Designing a minibinder against a carboxymuconolactone decarboxylase-like protein

The target is a carboxymuconolactone decarboxylase-like domain-containing protein from an Actinomycetes bacterium.

Target sequence: MDDRPLRIAAQQPDEWSDATRAELGGVVATGGSTRPVHLPGVIAHHPTLLAPYLVWAKAIALHGVLAPRDNALLALRTAVRMHSSFEWGVHADSAPTRAGLRSDELDAVGVGPSDSSWSPRDRALLQAADELHDEGSIRDLTWLSLDHDHDDAAKLEIVFVVGHYTMLSMVANSSGVPAEAHWRTLPHGS

The starting binder has 64 residues and three helices: MTYAEELIAMMKKMFEELKAEGRPDPADILANLYFYITSMFAEDPDEKEELEEAYLEMLEEEEQ

Structure prediction before any mutation:
Amino acid sequence: MDDRPLRIAAQQPDEWSDATRAELGGVVATGGSTRPVHLPGVIAHHPTLLAPYLVWAKAIALHGVLAPRDNALLALRTAVRMHSSFEWGVHADSAPTRAGLRSDELDAVGVGPSDSSWSPRDRALLQAADELHDEGSIRDLTWLSLDHDHDDAAKLEIVFVVGHYTMLSMVANSSGVPAEAHWRTLPHGS
Amino acid sequence: MTYAEELIAMMKKMFEELKAEGRPDPADILANLYFYITSMFAEDPDEKEELEEAYLEMLEEEEQ
Repeated sequence: MDDRPLRIAAQQPDEWSDATRAELGGVVATGGSTRPVHLPGVIAHHPTLLAPYLVWAKAIALHGVLAPRDNALLALRTAVRMHSSFEWGVHADSAPTRAGLRSDELDAVGVGPSDSSWSPRDRALLQAADELHDEGSIRDLTWLSLDHDHDDAAKLEIVFVVGHYTMLSMVANSSGVPAEAHWRTLPHGS
Repeated sequence: MTYAEELIAMMKKMFEELKAEGRPDPADILANLYFYITSMFAEDPDEKEELEEAYLEMLEEEEQ
């Protein structure tokens, strides 16, 4: 279980610099409330990295070629390996709706690629996430399995997605930003 | 306009922009956009529920 202390709190909207407000406030700046945002509010303590980070995060979320299910499996498995309740929660909360992941599949992500219920396609993604986490590379057999469903652009994106959510898990874990109370917890209580 | 209504308007606008780029599979684009909007901007369960309803309605319209 992730009981990490809060070290770097997400900046509240009244704490934002003008530069931060231009990056975060403009998205929701029509007449009302500017809502705090979780991880971007943590990153806002470093304002010169915030803007390029948001450009990259948007690209990863919106401009890739991976199907939503493939993306979700990679993000969820990375959160498990990084022990990040925050990253697990944000991805698991939307996974049924946007990616068609059932509750038993979310549990199976916690078990990993060895769970017998995975198709070869899904297993290869989970294996890749684990190998990237453990070794910083995808092994030859896993690479060959990925070839069945993924071209070079997709395989490169698999590496980027795992790296991206590894980095965000490190930020979340180190800053101690709390998961929302209503989010699902990491599979199998740590 | 409520905050949830602002987020729904943003999602609709961004969806039309992303579709205009000519990428295949609008349903996948929309699913990823729904995640992007909710994960970045929607903490409140009620706001997320309103966004989910809008997402599902937009998805149905795409299936025509």

The target's site combines helical residues, including V27, V28, A61, L62, P68, V90, D93, S94, T97 and R98, with loop residues such as R35 to H38, H63, E180 and H182. Nothing here is measured: every structure and every effect on binding is a computed prediction. Each trial makes replacements in the best design so far, initially the starting binder, and is compared with it.

Trial 1. Q: Say we engineer D28Y+Y34I into the binder. Gain, loss, or no real change in predicted binding? A: A large loss. In binder helix 2, Y28 keeps the aspartate's contact with target P68 and adds A67, but I34 has no steady partner where the tyrosine lay against target T97 and R98. The shorter, branched side chain may lack the reach, though either replacement could be responsible.

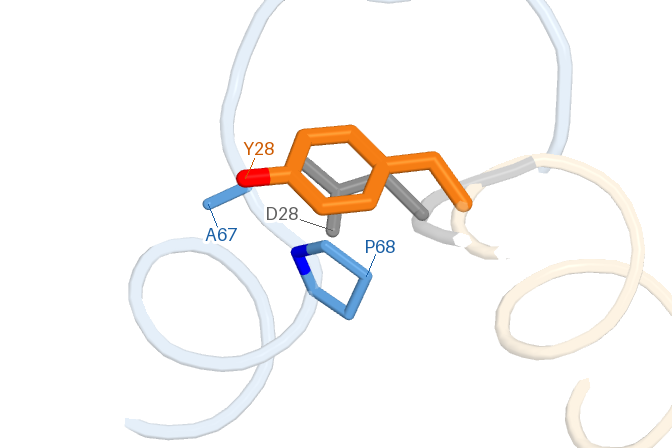
D28Y beside target A67 and P68, with the old side chain gray, the new one orange and target residues blue. In every panel, a dashed line is a polar contact in that particular model; a bond that most other predictions lack is treated as absent in the text.

Trial 2. Q: Does F35V+Y55F reduce the binder's predicted affinity? A: Yes, it seems to decrease. In helix 2, F35 meets target H91 and R98, whereas valine reaches only R98. In helix 3, F55 retains the tyrosine's contact with target T97. Binder Y3 and E43 also lose packing. Uncompensated contact losses may explain the drop, but neither replacement is isolated.

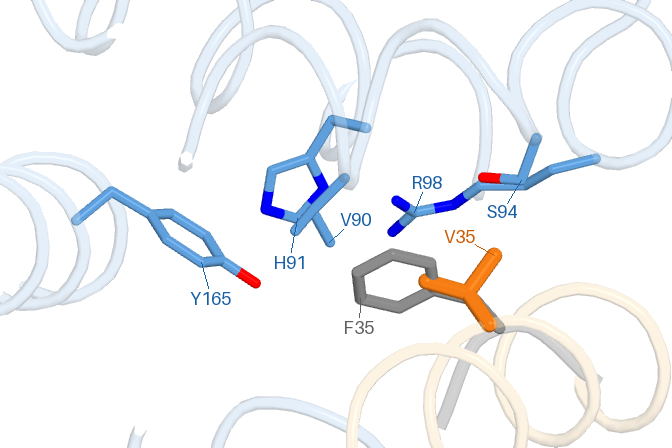
F35V among target V90, H91, S94, R98 and Y165.

Trial 3. Q: Is the E6Q+F35P variant a gain, a loss, or neutral for modelled binding? A: A large loss. In helix 1, E6 rests against target T30, while glutamine only grazes A29. P35 keeps target R98 but loses H91, and binder Y34 slips off R98. Proline lacks the backbone NH a helix needs, so distortion of helix 2 is a plausible cause.

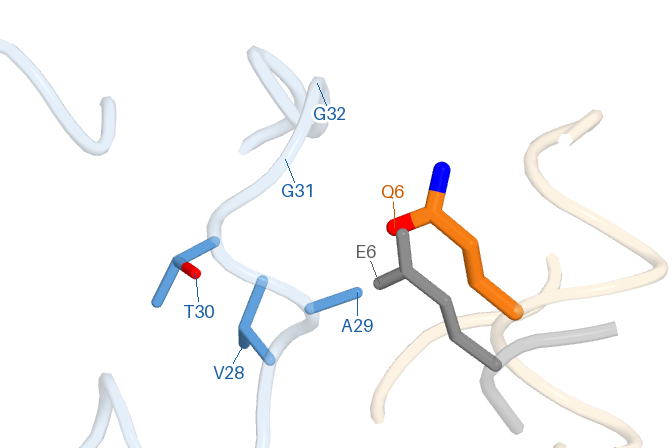
E6Q near target residues V28 to G32.

Trial 4. Q: Claim: the D28W+A31I variant and the best design so far are predicted to bind about equally. True or false? A: False; the variant is expected to bind far worse. W28 extends from target P68 to L66 and A67, and I31 keeps the alanine's partners, P68 and R98. However, binder N32 loses its hydrogen bond to target R98, and binder Y34 leaves T97. The added bulk may unseat helix 2.

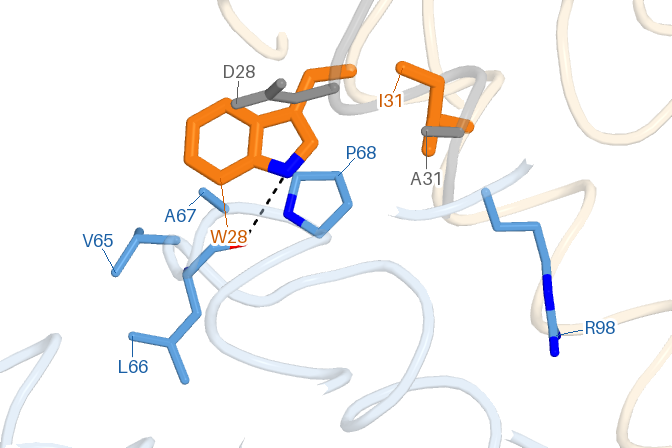
D28W and A31I beside target V65 to P68 and R98.

Trial 5. Q: For predicted binding, is L33F an upgrade or a downgrade? A: A large downgrade. Both side chains touch target L62 from helix 2, but the surroundings shift. Binder Y34 loses target R98, Y36 loses L62, and E43 no longer lies against H38. New contacts with target A61, V90 and the H38 backbone apparently fail to compensate. The rigid ring probably fits this space less well than leucine.

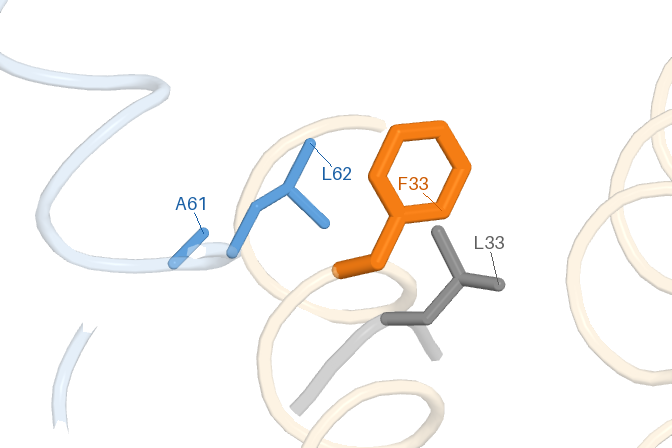
L33F next to target A61 and L62.

Trial 6. Q: Predict the consequence of E43M for target engagement. A: Probably stronger engagement, and this becomes the best design so far. In the loop after helix 2, E43 hydrogen-bonds to target H38 but sits near the like charge of target E180. Neutral methionine only brushes target R35, E180 and H182, while binder M40 and A42 gain backbone hydrogen bonds to target H38 and P36, respectively. Relieving the repulsion may let the loop settle.

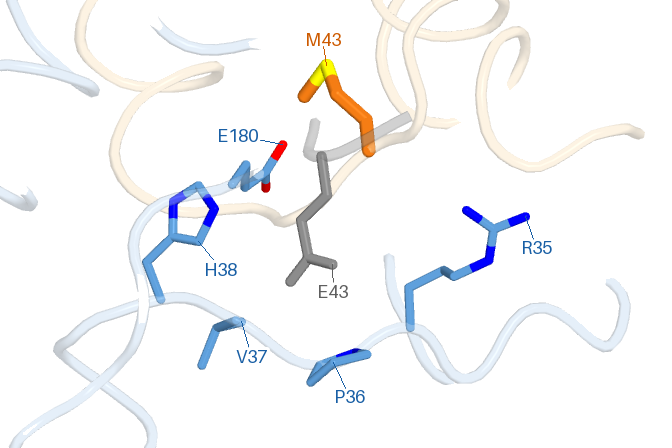
E43M near target R35 to H38 and E180.

Trial 7. Q: Say we introduce F35S+T38H. Gain, loss, or no real change in predicted binding? A: A gain, and both replacements are carried forward with E43M. S35 keeps target R98 but gives up A61 and H91. Nearby in helix 2, T38 makes only glancing contacts, whereas the binder's new H38 nestles against target V90, D93 and S94 and hydrogen-bonds to D93. Histidine suits this partly polar patch, and serine may make room for it, but their contributions cannot be separated.

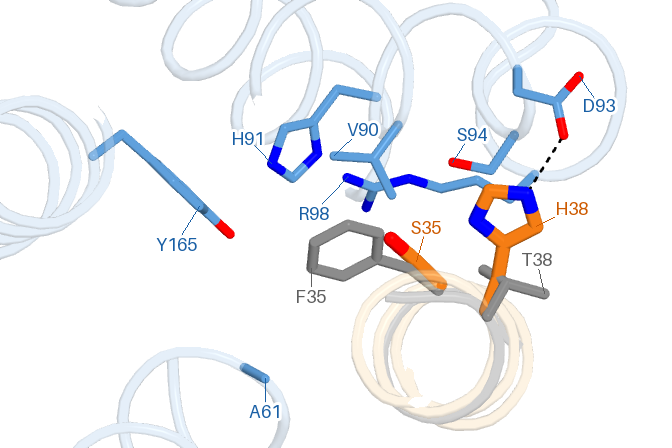
T38H and F35S with target V90, H91, D93, S94 and R98.

Trial 8. Q: Does E6Q+L56F reduce predicted affinity? A: No, it seems steady, so neither replacement is kept. Binder position 6 trades faint contacts with target G32 and S33 for faint ones with V27, V28 and T30. In helix 3, F56 meets target T97 as leucine does. Target R98 loses binder Y34 and Y55 but gains a hydrogen bond from S35, changes that may offset each other.

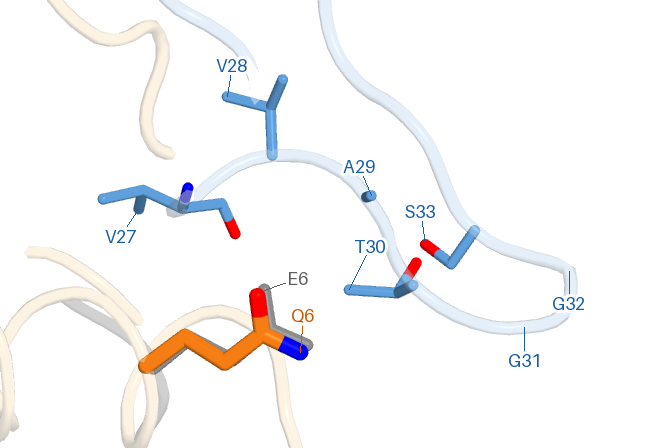
E6Q alongside target residues V27 to S33.

Trial 9. Q: Label P45S as gain, loss, or neutral for computed binding. A: Neutral, and it is not kept. At the start of binder helix 3, serine touches target H182 just as proline does. This contact apparently does not need the proline ring.

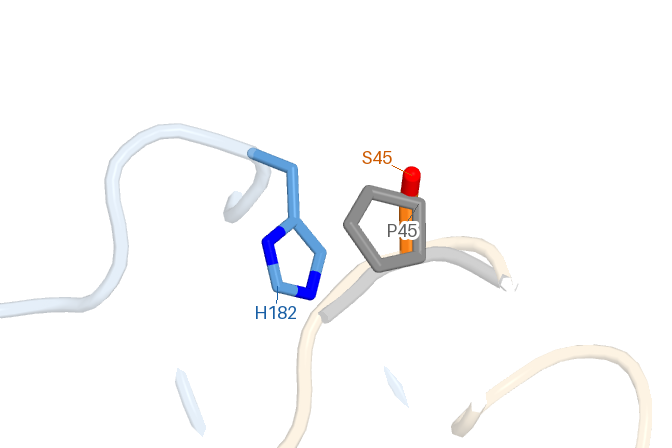
P45S beside target H182.

Trial 10. Q: Claim: the E21S variant and the best design so far are predicted to bind about equally. True or false? A: True, and E21 stays. This helix 1 glutamate only skims target H63, and serine has no consistent partner. So marginal a contact probably contributes little.

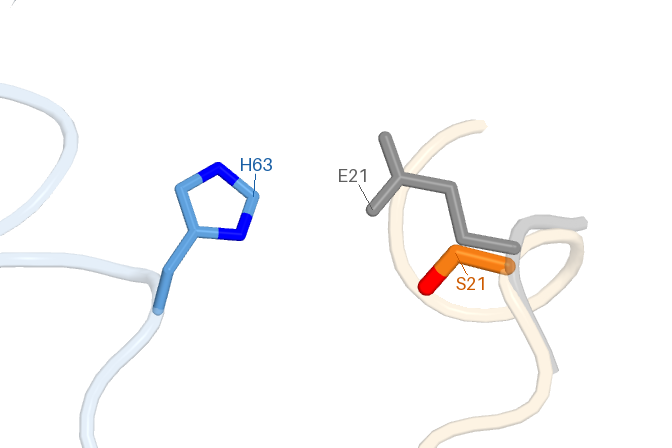
E21S near target H63.

Trial 11. Q: For modelled binding, is Y34Q+P45S an upgrade or a downgrade? A: A large downgrade. Y34 lies against target R98, while glutamine merely grazes T97 and R98, and S45 makes only light contact with target H182. Binder Y55 and L56 also lose target R98 and T97, respectively. Since P45S alone is neutral, Y34Q is the likely cause. The aromatic ring may both cover the arginine and support helix 3.

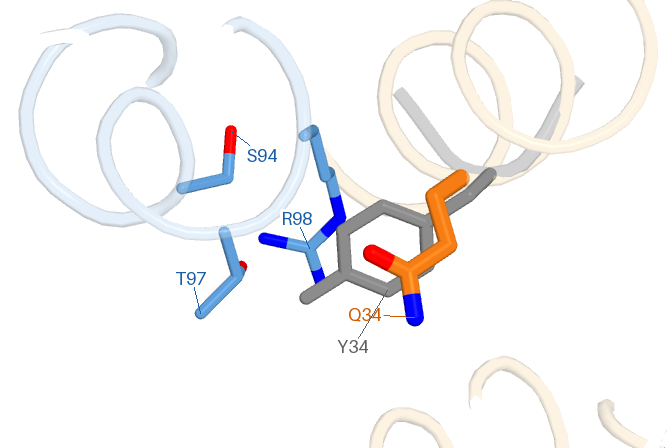
Y34Q with target S94, T97 and R98.

Trial 12. Q: Predict the consequence of A42S+M43D for target engagement. A: Probably much weaker engagement. D43 forms a salt bridge with target R35 and touches P36 and H38, more than methionine manages. Yet S42 loses the alanine's backbone hydrogen bond to target P36, and binder S39 and M40 lose theirs to target H38. Returning an acid near target E180 may disturb this backbone pairing, although serine could share the blame.

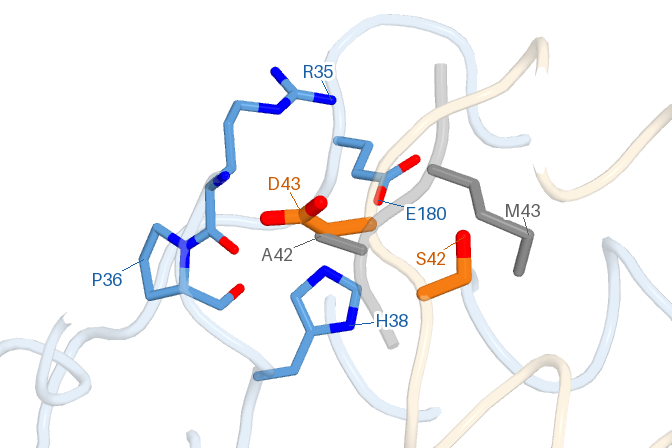
M43D and A42S near target R35, P36, H38 and E180.

Trial 13. Q: Say we make L33E+K48I. Gain, loss, or no real change in predicted binding? A: A large loss. The variant cannot be placed reliably on the target, so its contacts are unknown. Beforehand, L33 touches target L62, and K48 in helix 3 forms a salt bridge with target D93 and a hydrogen bond to its backbone. Putting charge into a hydrophobic contact or removing it from an ion pair could each be damaging.

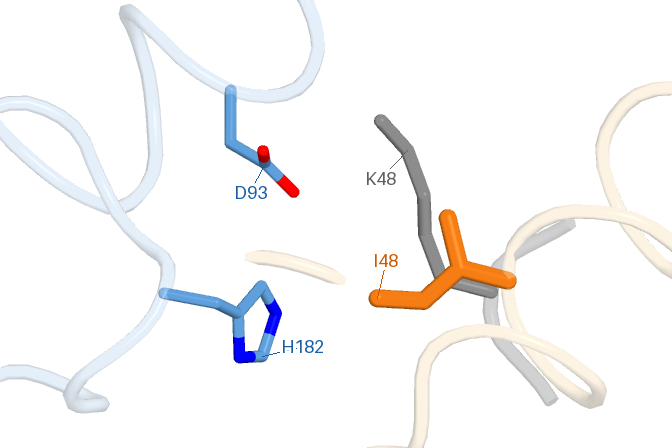
K48I near target D93 and H182, with the variant laid onto the earlier design's pose.

Trial 14. Q: Does Y34Q+S39N reduce predicted affinity? A: Yes, it seems to fall sharply. At the end of helix 2, N39 preserves the serine's backbone hydrogen bond with target H38 and adds contact with V90. Q34 loses target R98 and hardly reaches T97, and binder Y55 and L56 again lose their contacts, while S35 gains hydrogen bonds to target S94 and R98. The resemblance to trial 11 points to the missing tyrosine.

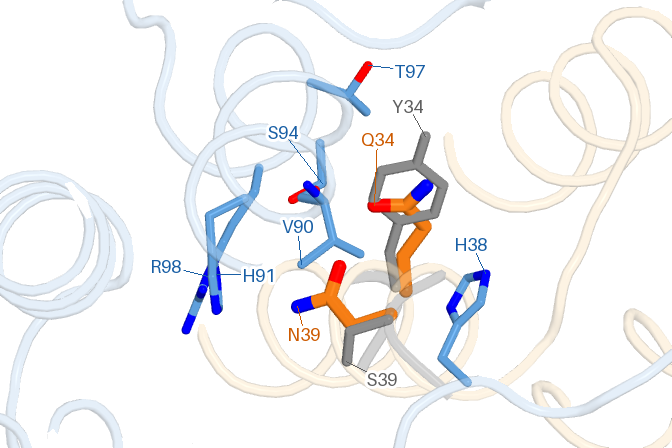
S39N and Y34Q with target H38, V90, S94, T97 and R98.

Trial 15. Q: Label F41L+P45N as gain, loss, or neutral for computed binding. A: Neutral, and neither is kept. In the binder loop, F41 covers target V27, V28 and V37, and leucine retains the latter two. N45 maintains the proline's contact with target H182. A smaller hydrophobic side chain appears sufficient for this valine patch.

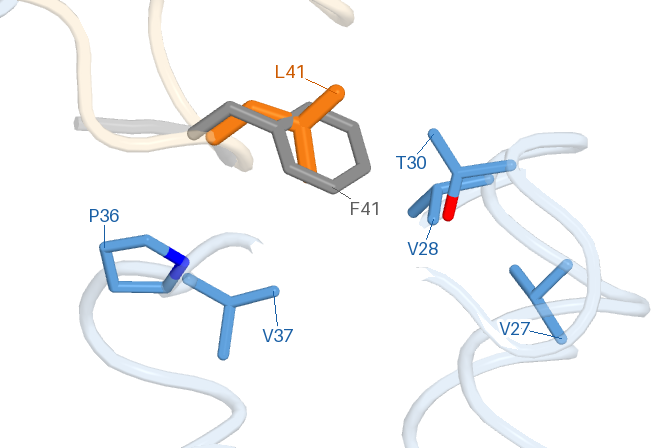
F41L among target V27, V28, T30, P36 and V37.

Trial 16. Q: Claim: the F41Y variant and the best design so far are predicted to bind about equally. True or false? A: True, and F41 stays. Tyrosine keeps target V37, gives up V27 and V28, and hydrogen-bonds to the backbone of target L24, while binder A42 gains contact with target H38. The new interactions may balance the lost hydrophobic contact.

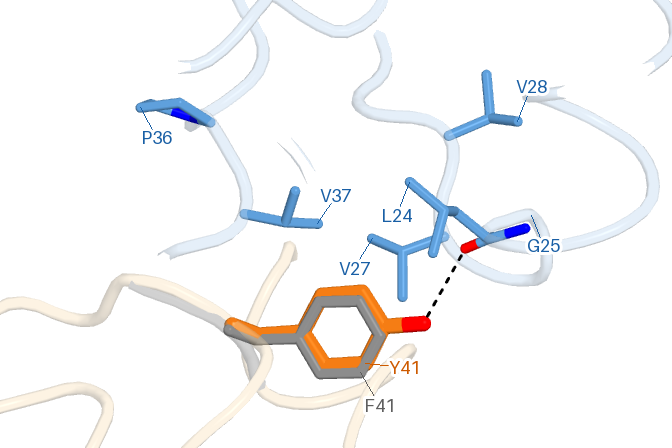
F41Y with target L24, V27, V28, P36 and V37.

The best design overall comes from trial 7 and carries F35S+T38H+E43M. It is predicted to bind far better than the starting binder, with a confidently modelled interface.

Final sequence: MTYAEELIAMMKKMFEELKAEGRPDPADILANLYSYIHSMFAMDPDEKEELEEAYLEMLEEEEQ

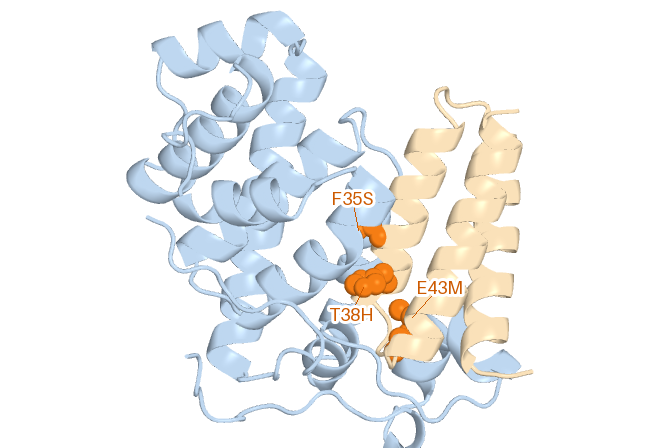
The final complex, with the target pale blue, the binder pale orange and side chains that differ from the start shown as orange spheres.

What does this target want from a binder? The predictions favor an interface centered on helix 2, with leucine at 33 against target L62, tyrosine at 34 against R98, and a small serine at 35 paired with histidine at 38 reaching V90, D93 and S94. Binder N32 hydrogen-bonds to target R98, and Y36 covers K58, A61 and L62. In the following loop, the predictions favor neutral methionine at 43, backbone pairing with target P36 and H38, and a hydrophobic or aromatic residue at 41. Helix 3 supplies complementary charges, E47 for target R35 and K48 for D93. Binder positions 6, 21, 45 and 56 appear tolerant of the replacements tried.

The predictions argue against a ring at binder position 33, losing the tyrosine at 34, and an acid at 43. With less certainty, because these appear only in paired replacements, they also disfavor bulk at 28 and 31, charge at 33, proline at 35 and losing the lysine at 48.